# Recognition of a bacteriophage protein by a nanobody

A surface built from strands and loops poses a problem of fit: its nonpolar groups must be covered closely enough to exclude water, while its polar groups need either partners or access to solvent. The target here, a bacteriophage protein from Pseudomonadota, presents both kinds of group to a nanobody.

Target sequence: MSALTADRNTPSRDNVDFSLPVAASTKLWAGSIACLNASGFLTKGAVSTTLKTVGVVQETVDNTLGGNGAVAGKVRRGCWKFGNSSAGDLIAAADWGAQCFIVDDQTVAKTNGGSTRSVAGIIRHVEADGVWVEF

Starting nanobody: QVQLVESGGGMVQPGGSLRLSCAASGFTDEFDIASWVRRAPGKGPEWVSVIDYDGYFISYADSVEGRFTISRDNAKNTLYLQMNSLKPEDTALYYCARFYEDGGKFEAYWGQGTQVTVSS

Predicted complex (target, then binder):
């Protein structure tokens, strides 16, 4: 027996990419925070108490003229960098491991905004230009 | 063509349990995303839970998390919802849905629903 002497095509199983039905009258941009709305359809991250974050949109999909579920949106779980907020909502290095909250489809905040925001994910790293969030 | 039939609904007292089933027929070779959605009297649809084909992605609405468990048996082509610690606010018509990608479009199939009534 021996260590590898050539490339190995190692099998993998990954649960991060999946398709979900897109909400009516909705366009989702690749790279944006993806959520299920109260009816179970993909919509973009926004200020709301009823969103369930499911990951990041992988491909732009345009359902602006369609009904609920007319098209599929591709979503991936993972750790991604998004925009920080300011003042009392500024996420800092000390907040590592805490939950952060959705402001819009590219921006997160430290607080739930007085119980107005849904959870985005877990803070993993903070940089000058953004916050790494695990979804 | 795909048909979805829910069963397992009924009347139950608060704190009770029910297990819903959704049997699918008319398809065999496609992977799908499956979900439960409920509609309470006078209200719009409320998503309850979603499960991917392999069971790696599972998500629940906050209102049922910890009490409801979604599962599936792909060999029997059947989706399940175990509902424990039922409350009056869980009273609703429960639908299963299955979503398939076909030709770049997402095809959705819905059952007729099974009624769950929780009353003291």
């Amino acid at each position: 027996m021996s260590a590898l002497t050539a490339d190995r095509n190692t099998p993998s199983r990954d649960n991060v990419d999946f398709s979900l039905p897109v909400a009516a009258s909705t366009k989702l941009w690749a790279g944006s925070i993806a959520c299920l709305n109260a009816s179970g359809f993909l919509t973009k991250g926004a200020v709301s108490t009823t969103l369930k974050t499911v990951g990041v949109v992988q491909e732009t999909v345009d359902n602006t003229l369609g009904g609920n579920g007319a098209v599929a949106g591709k979503v991936r779980r993972g750790c991604w960098k998004f925009g920080n907020s300011s003042a009392g909502d500024l996420i800092a290095a000390a907040d590592w491991g805490a939950q952060c909250f959705i402001v819009d489809d590219q921006t997160v905040a430290k607080t739930n905004g007085g119980s107005t925001r849904s959870v985005a994910g877990i803070i993993r790293h903070v940089e000058a230009d953004g916050v790494w969030v695990e979804f | 063509q795909v048909q979805l039939v829910e069963s397992g609904g009924g009347m139950v007292q608060p704190g009770g349990s029910l297990r819903l089933s959704c049997a699918a027929s008319g398809f065999t070779d496609e992977f799908d995303i499956a979900s439960w959605v409920r509609r309470a009297p006078g209200k719009g649809p409320e998503w309850v839970s979603v499960i991917d084909y392999d069971g790696y992605f599972i998500s629940y609405a906050d209102s049922v998390e910890g009490r409801f468990t979604i599962s599936r048996d792909n060999a029997k082509n059947t989706l399940y919802l175990q509902m424990n610690s039922l409350k009056p606010e869980d009273t609703a018509l429960y639908y299963c849905a299955r979503f398939y990608e076909d030709g770049g479009k997402f095809e959705a199939y819905w059952g007729q629903g099974t009624q769950v009534t929780v009353s003291s």

Residues are numbered sequentially along each chain, without an antibody numbering scheme. All structures and binding effects described here come from computation, not from measurement.

In the starting complex, the nanobody's CDR3 lies over target Leu20 and Pro21, CDR1 meets Ser19, and CDR2 reaches Phe18 and Arg13. From the framework, Trp47 rests against target Leu36, Ser39 and Gly40, while Asp62 and Glu65 form salt bridges with target Lys52. Every swap is made in the nanobody, and each mutant is compared with the baseline, the best design up to that point.

## Tyr56Ser

Tyr56Ser, in CDR2, leaves the predicted likelihood of binding about the same. The tyrosine lies against target Arg13 and hydrogen-bonds to it, whereas serine keeps no lasting contact. That interaction apparently contributes little in the starting pose. The baseline keeps its tyrosine.

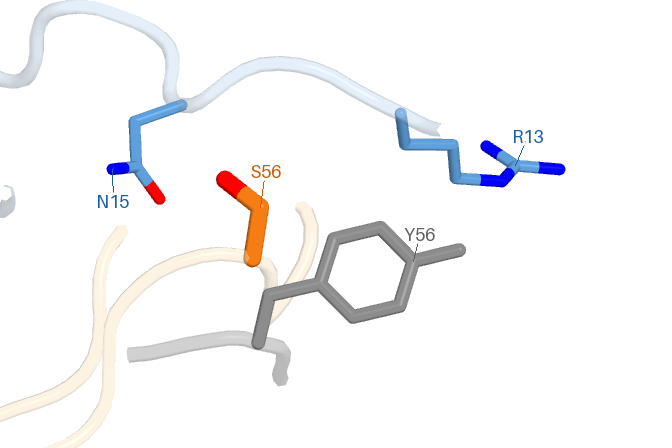
Tyr56Ser beside target Arg13 and Asn15, with the old side chain in gray, the new one in orange and target residues in blue. Dashes in these pictures mark polar contacts in a single prediction; a bond that most other predictions lack is treated as absent in the text.

## Ile33Arg, Tyr56Trp and Phe106Ser

Together, Ile33Arg, Tyr56Trp and Phe106Ser have a strongly negative predicted effect and are dropped. The mutant cannot be placed reliably on the target. Phe106 in the baseline covers target Leu20, Pro21, Val71 and Ala72, a nonpolar patch that serine would suit poorly, though the other swaps may share the blame.

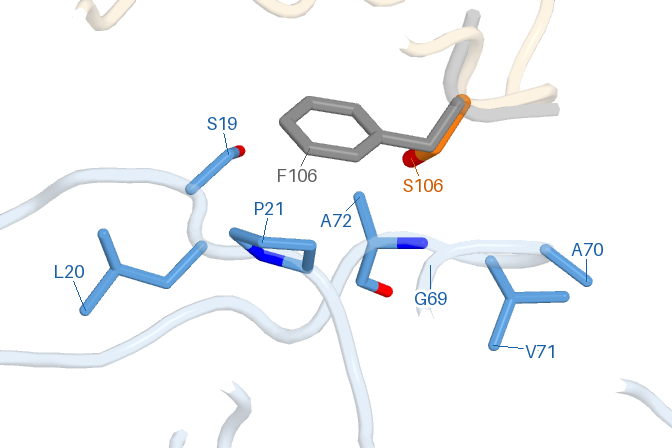
Phe106Ser, laid onto the baseline pose, with target Leu20, Pro21, Val71 and Ala72.

## Phe106Leu

With Phe106Leu in CDR3, the nanobody is far more likely to bind, by the model, and this mutant becomes the baseline. Leucine keeps target Pro21, Val71 and Ala72, trades Leu20 for Gly69, and adds a main-chain hydrogen bond to the backbone of Ala70. A smaller side chain of this shape plausibly lets the two backbones approach while the patch stays covered.

The interface adjusts elsewhere too. Nanobody Ile33 gains target Pro21, nanobody Val50 reaches target Leu20, and nanobody Tyr56 leaves target Arg13 to hydrogen-bond with Asn15. Framework Trp47 loses its contact with target Lys52.

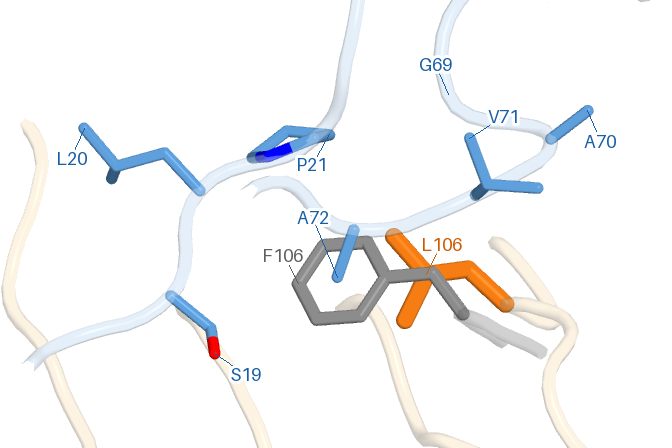
Phe106Leu among target Ser19 to Pro21 and Gly69 to Ala72.

## Lys105Arg

The predicted effect of Lys105Arg is essentially neutral, so lysine stays. Either residue at this CDR3 position only grazes target Ala70, and both carry a positive charge, so the swap changes little that the target encounters.

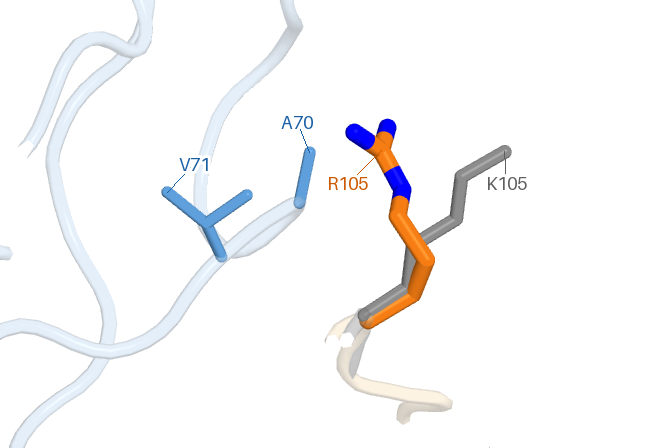
Lys105Arg near target Ala70 and Val71.

## Phe99Met, Glu101Val and Leu106Pro

The CDR3 mutant carrying Phe99Met, Glu101Val and Leu106Pro is much less likely to bind, by the model, and is set aside. No dependable pose emerges. Proline restricts the backbone and lacks an amide hydrogen, which could disrupt the bond to target Ala70, while methionine removes the ring lying against target Pro21 and Phe41. Nanobody Glu101 has no stable contact to lose. The three effects cannot be separated.

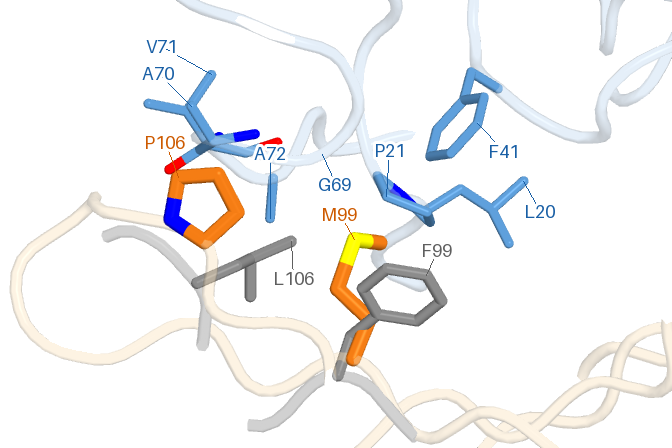
Leu106Pro and Phe99Met, laid onto the baseline pose, with target Pro21, Phe41 and Gly69 to Ala72.

## Tyr56Val, Phe57Ala and Leu106Ile

For Tyr56Val, Phe57Ala and Leu106Ile, the predicted effect is sharply negative, and the baseline stands. The binding geometry becomes uncertain. Two CDR2 rings disappear at once: Tyr56, which lies on target Val16 and Phe18, and Phe57, which spans target Phe18, Leu20, Val54 and Arg77. Lost packing is a likely cause, although isoleucine, branching next to the backbone, may also fit differently from leucine.

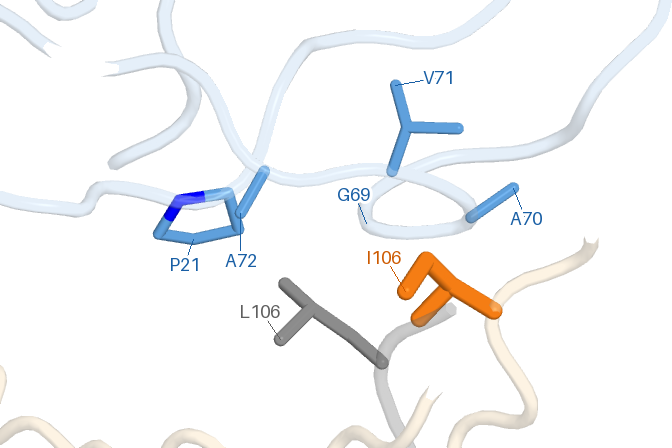
Leu106Ile with target Pro21 and Gly69 to Ala72.

## Ile33Val

Ile33Val, in CDR1, makes the nanobody far less likely to bind, by the model, and is not adopted here. Isoleucine sits against target Ser19, Leu20 and Pro21, but valine, one carbon smaller, merely brushes the first two. Nanobody Val50 also loses target Leu20, nanobody Tyr56 shifts from target Phe18 to Arg13, and the backbone bond from Leu106 to target Ala70 breaks. In this background, a small gap seems to unsettle the whole pose.

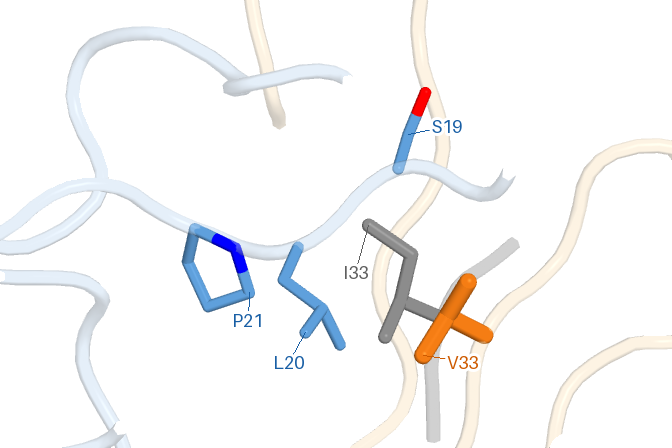
Ile33Val beside target Ser19, Leu20 and Pro21.

## Ile33Leu, Asp52Asn and Tyr56Leu

Combining Ile33Leu, Asp52Asn and Tyr56Leu has a negative predicted effect, leaving the baseline unchanged. Leu33 retains only target Leu20. Leu56, with no hydroxyl, loses the hydrogen bonds to target Asn15 and the Val16 backbone, and scarcely reaches Phe18. Nanobody Asn52 does settle against that phenylalanine, and Trp47 regains target Lys52, but these gains appear too small to compensate.

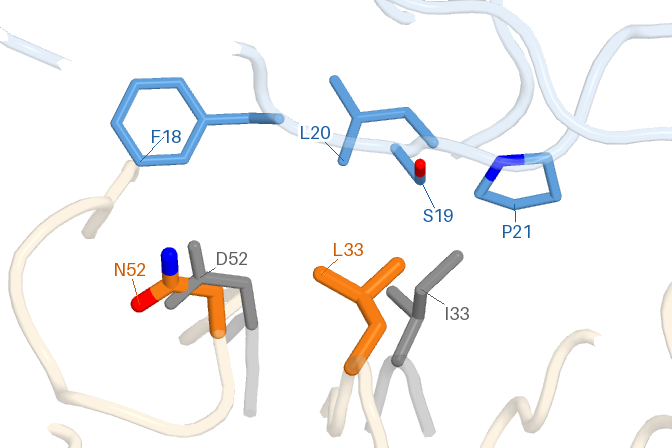
Ile33Leu and Asp52Asn along target Phe18 to Pro21.

## Phe99Val

On its own, Phe99Val has a large negative predicted effect, and phenylalanine is retained. The model finds no convincing arrangement for the complex. Valine is probably too short to replace the CDR3 ring against target Pro21 and Phe41, both of which offer good surfaces for aromatic packing.

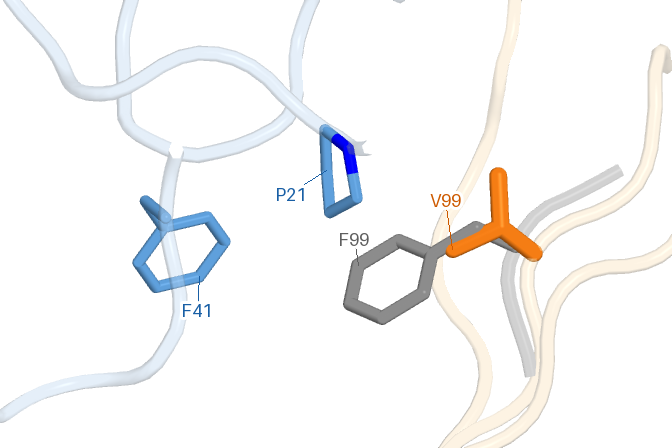
Phe99Val, laid onto the baseline pose, with target Pro21 and Phe41.

## Ile33Val, Tyr53Lys and Glu107Asp

A mutant with Ile33Val, Tyr53Lys and Glu107Asp is more likely to bind, by the model, and all three swaps enter the baseline. Val33 contacts only target Pro21, but its CDR1 neighbour Phe31 now covers target Ser19, Leu20 and Pro21. Contacts from nanobody Val50 to target Leu20 and from nanobody Phe57 to target Arg77 are lost.

Phe31 may be taking over the surface that isoleucine vacates, which would explain why valine is tolerated here and costly alone. Positions 53 and 107 have no persistent target contact before or after, so the contacts do not show how those swaps contribute.

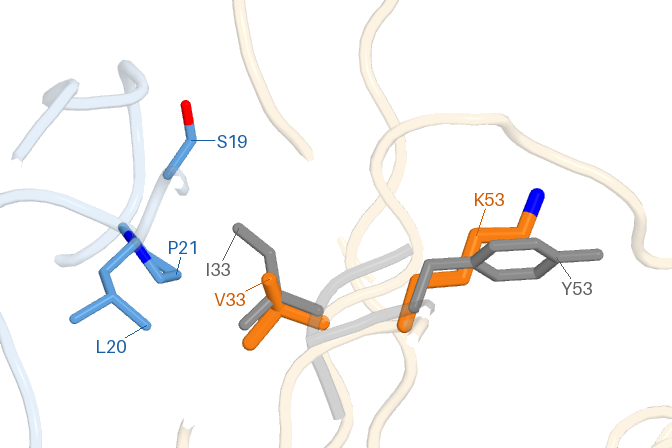
Ile33Val and Tyr53Lys with target Ser19, Leu20 and Pro21.

## Phe31Tyr, Val33Met and Val50Arg

By the model, Phe31Tyr, Val33Met and Val50Arg make binding much less likely, and none is kept. Without a reliable pose, the cause is conjecture. Tyrosine adds a hydroxyl to a ring lying against target Ser19, Leu20, Pro21 and Ala72, methionine adds bulk beside it, and arginine brings a long, charged side chain near target Leu36.

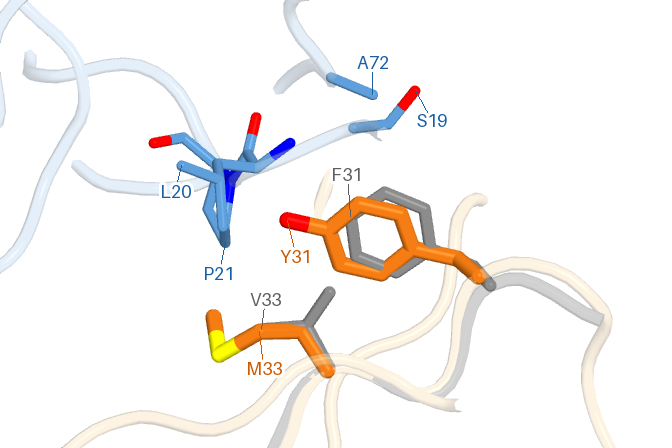
Phe31Tyr and Val33Met, laid onto the baseline pose, with target Ser19 to Pro21 and Ala72.

## Val33Thr, Asp52Phe and Leu106Tyr

The predicted effect of Val33Thr, Asp52Phe and Leu106Tyr is strongly negative, so the baseline holds. This mutant also lacks a well-defined pose. Threonine puts a polar group by target Pro21, and phenylalanine needs more room than aspartate near target Phe18. Tyrosine returns a ring to position 106, where it may obstruct the backbone's approach to target Ala70.

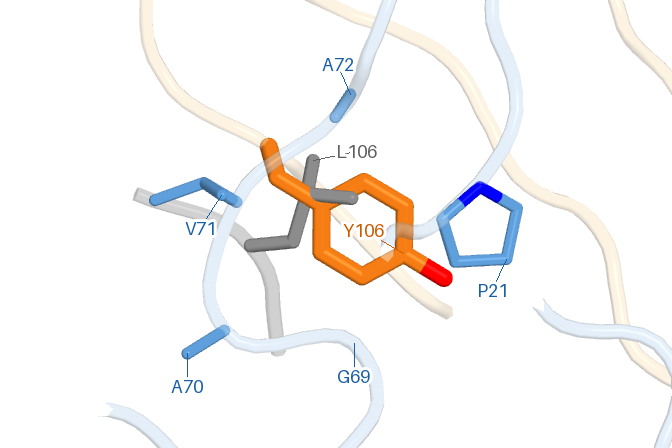
Leu106Tyr with target Pro21 and Gly69 to Ala72.

## Phe31Leu, Tyr56His and Ser59Arg

With Phe31Leu, Tyr56His and Ser59Arg, modelled binding becomes far less likely, and the mutant is discarded. Its placement is unresolved. Leucine may cover less of the target than Phe31 does, and histidine may fail to reproduce the contacts of Tyr56 with target Asn15, Val16 and Phe18. Arginine at position 59 could be repelled by nearby target Lys52.

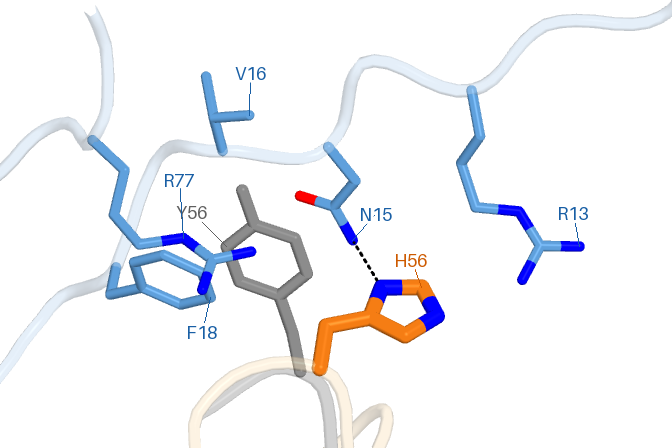
Tyr56His among target Arg13, Asn15, Val16, Phe18 and Arg77.

## Tyr56Arg, Ile58Thr and Phe99Trp

Tyr56Arg, Ile58Thr and Phe99Trp give a negative predicted effect and are not carried forward. Trp99 keeps target Pro21 and Phe41 and adds Gly69, while Thr58 gains a backbone hydrogen bond with target Arg77. However, Arg56 holds only target Val16, and nanobody Phe31 and Val33 both lose target Pro21. The larger ring may displace CDR1, or the missing tyrosine may matter more.

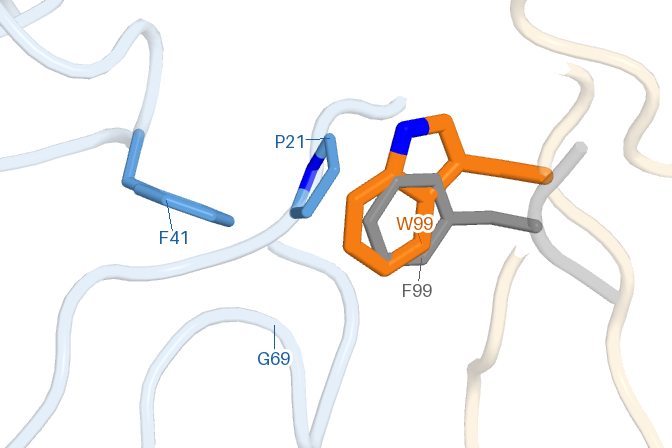
Phe99Trp with target Pro21, Phe41 and Gly69.

## Val33Ile, Val50Phe and Phe99Ile

The mutant bearing Val33Ile, Val50Phe and Phe99Ile is much less likely to bind, by the model, and the baseline remains. No trustworthy pose results. Removing the ring from target Pro21 and Phe41 recalls Phe99Val and could be cause enough, though added bulk at nanobody positions 33 and 50 may contribute.

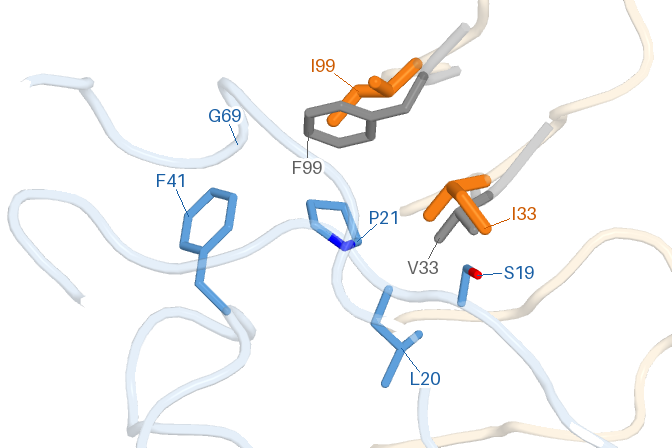
Val33Ile and Phe99Ile, laid onto the baseline pose, with target Ser19 to Pro21, Phe41 and Gly69.

## What the site asks of a binder

The best design carries Ile33Val, Tyr53Lys, Phe106Leu and Glu107Asp. By the model, it is far more likely to bind than the starting nanobody, and its interface is predicted with confidence.

Final sequence: QVQLVESGGGMVQPGGSLRLSCAASGFTDEFDVASWVRRAPGKGPEWVSVIDKDGYFISYADSVEGRFTISRDNAKNTLYLQMNSLKPEDTALYYCARFYEDGGKLDAYWGQGTQVTVSS

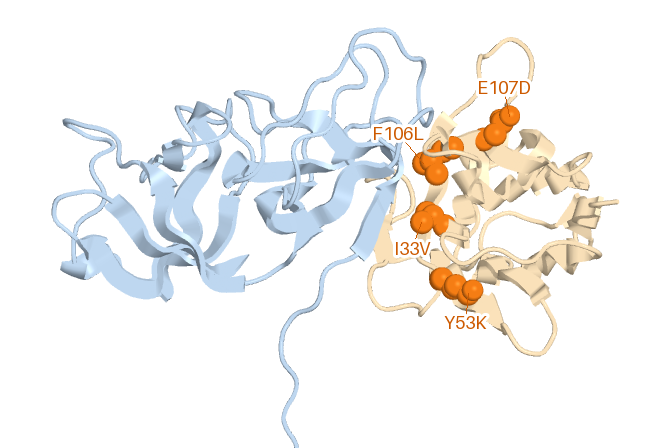
The final complex, with the target in pale blue, the nanobody in pale orange and side chains that differ from the start as orange spheres.

The predictions favor a closely fitted nonpolar cluster around target Pro21. The clearest evidence, from single swaps, supports leucine at nanobody position 106, with its backbone bonded to target Ala70, and phenylalanine at position 99. CDR1 does best when it covers target Ser19 to Pro21, either with Ile33 or with Phe31 and Val33 in the presence of Lys53 and Asp107.

Around that cluster, the favored design keeps Tyr56 and Phe57 over target Phe18, although the support for these rings comes from combined swaps, and Tyr56 is dispensable in the starting pose. Framework Trp47 stays on target Ser39 and Gly40, and acidic Asp62 and Glu65 pair with target Lys52, but no mutant tests these three positions.

The predictions disfavor shrinking Phe99 to valine or shortening Ile33 alone. Less specifically, they disfavor combinations that remove the CDR2 rings or bring charge, polarity or extra bulk into the nonpolar contacts.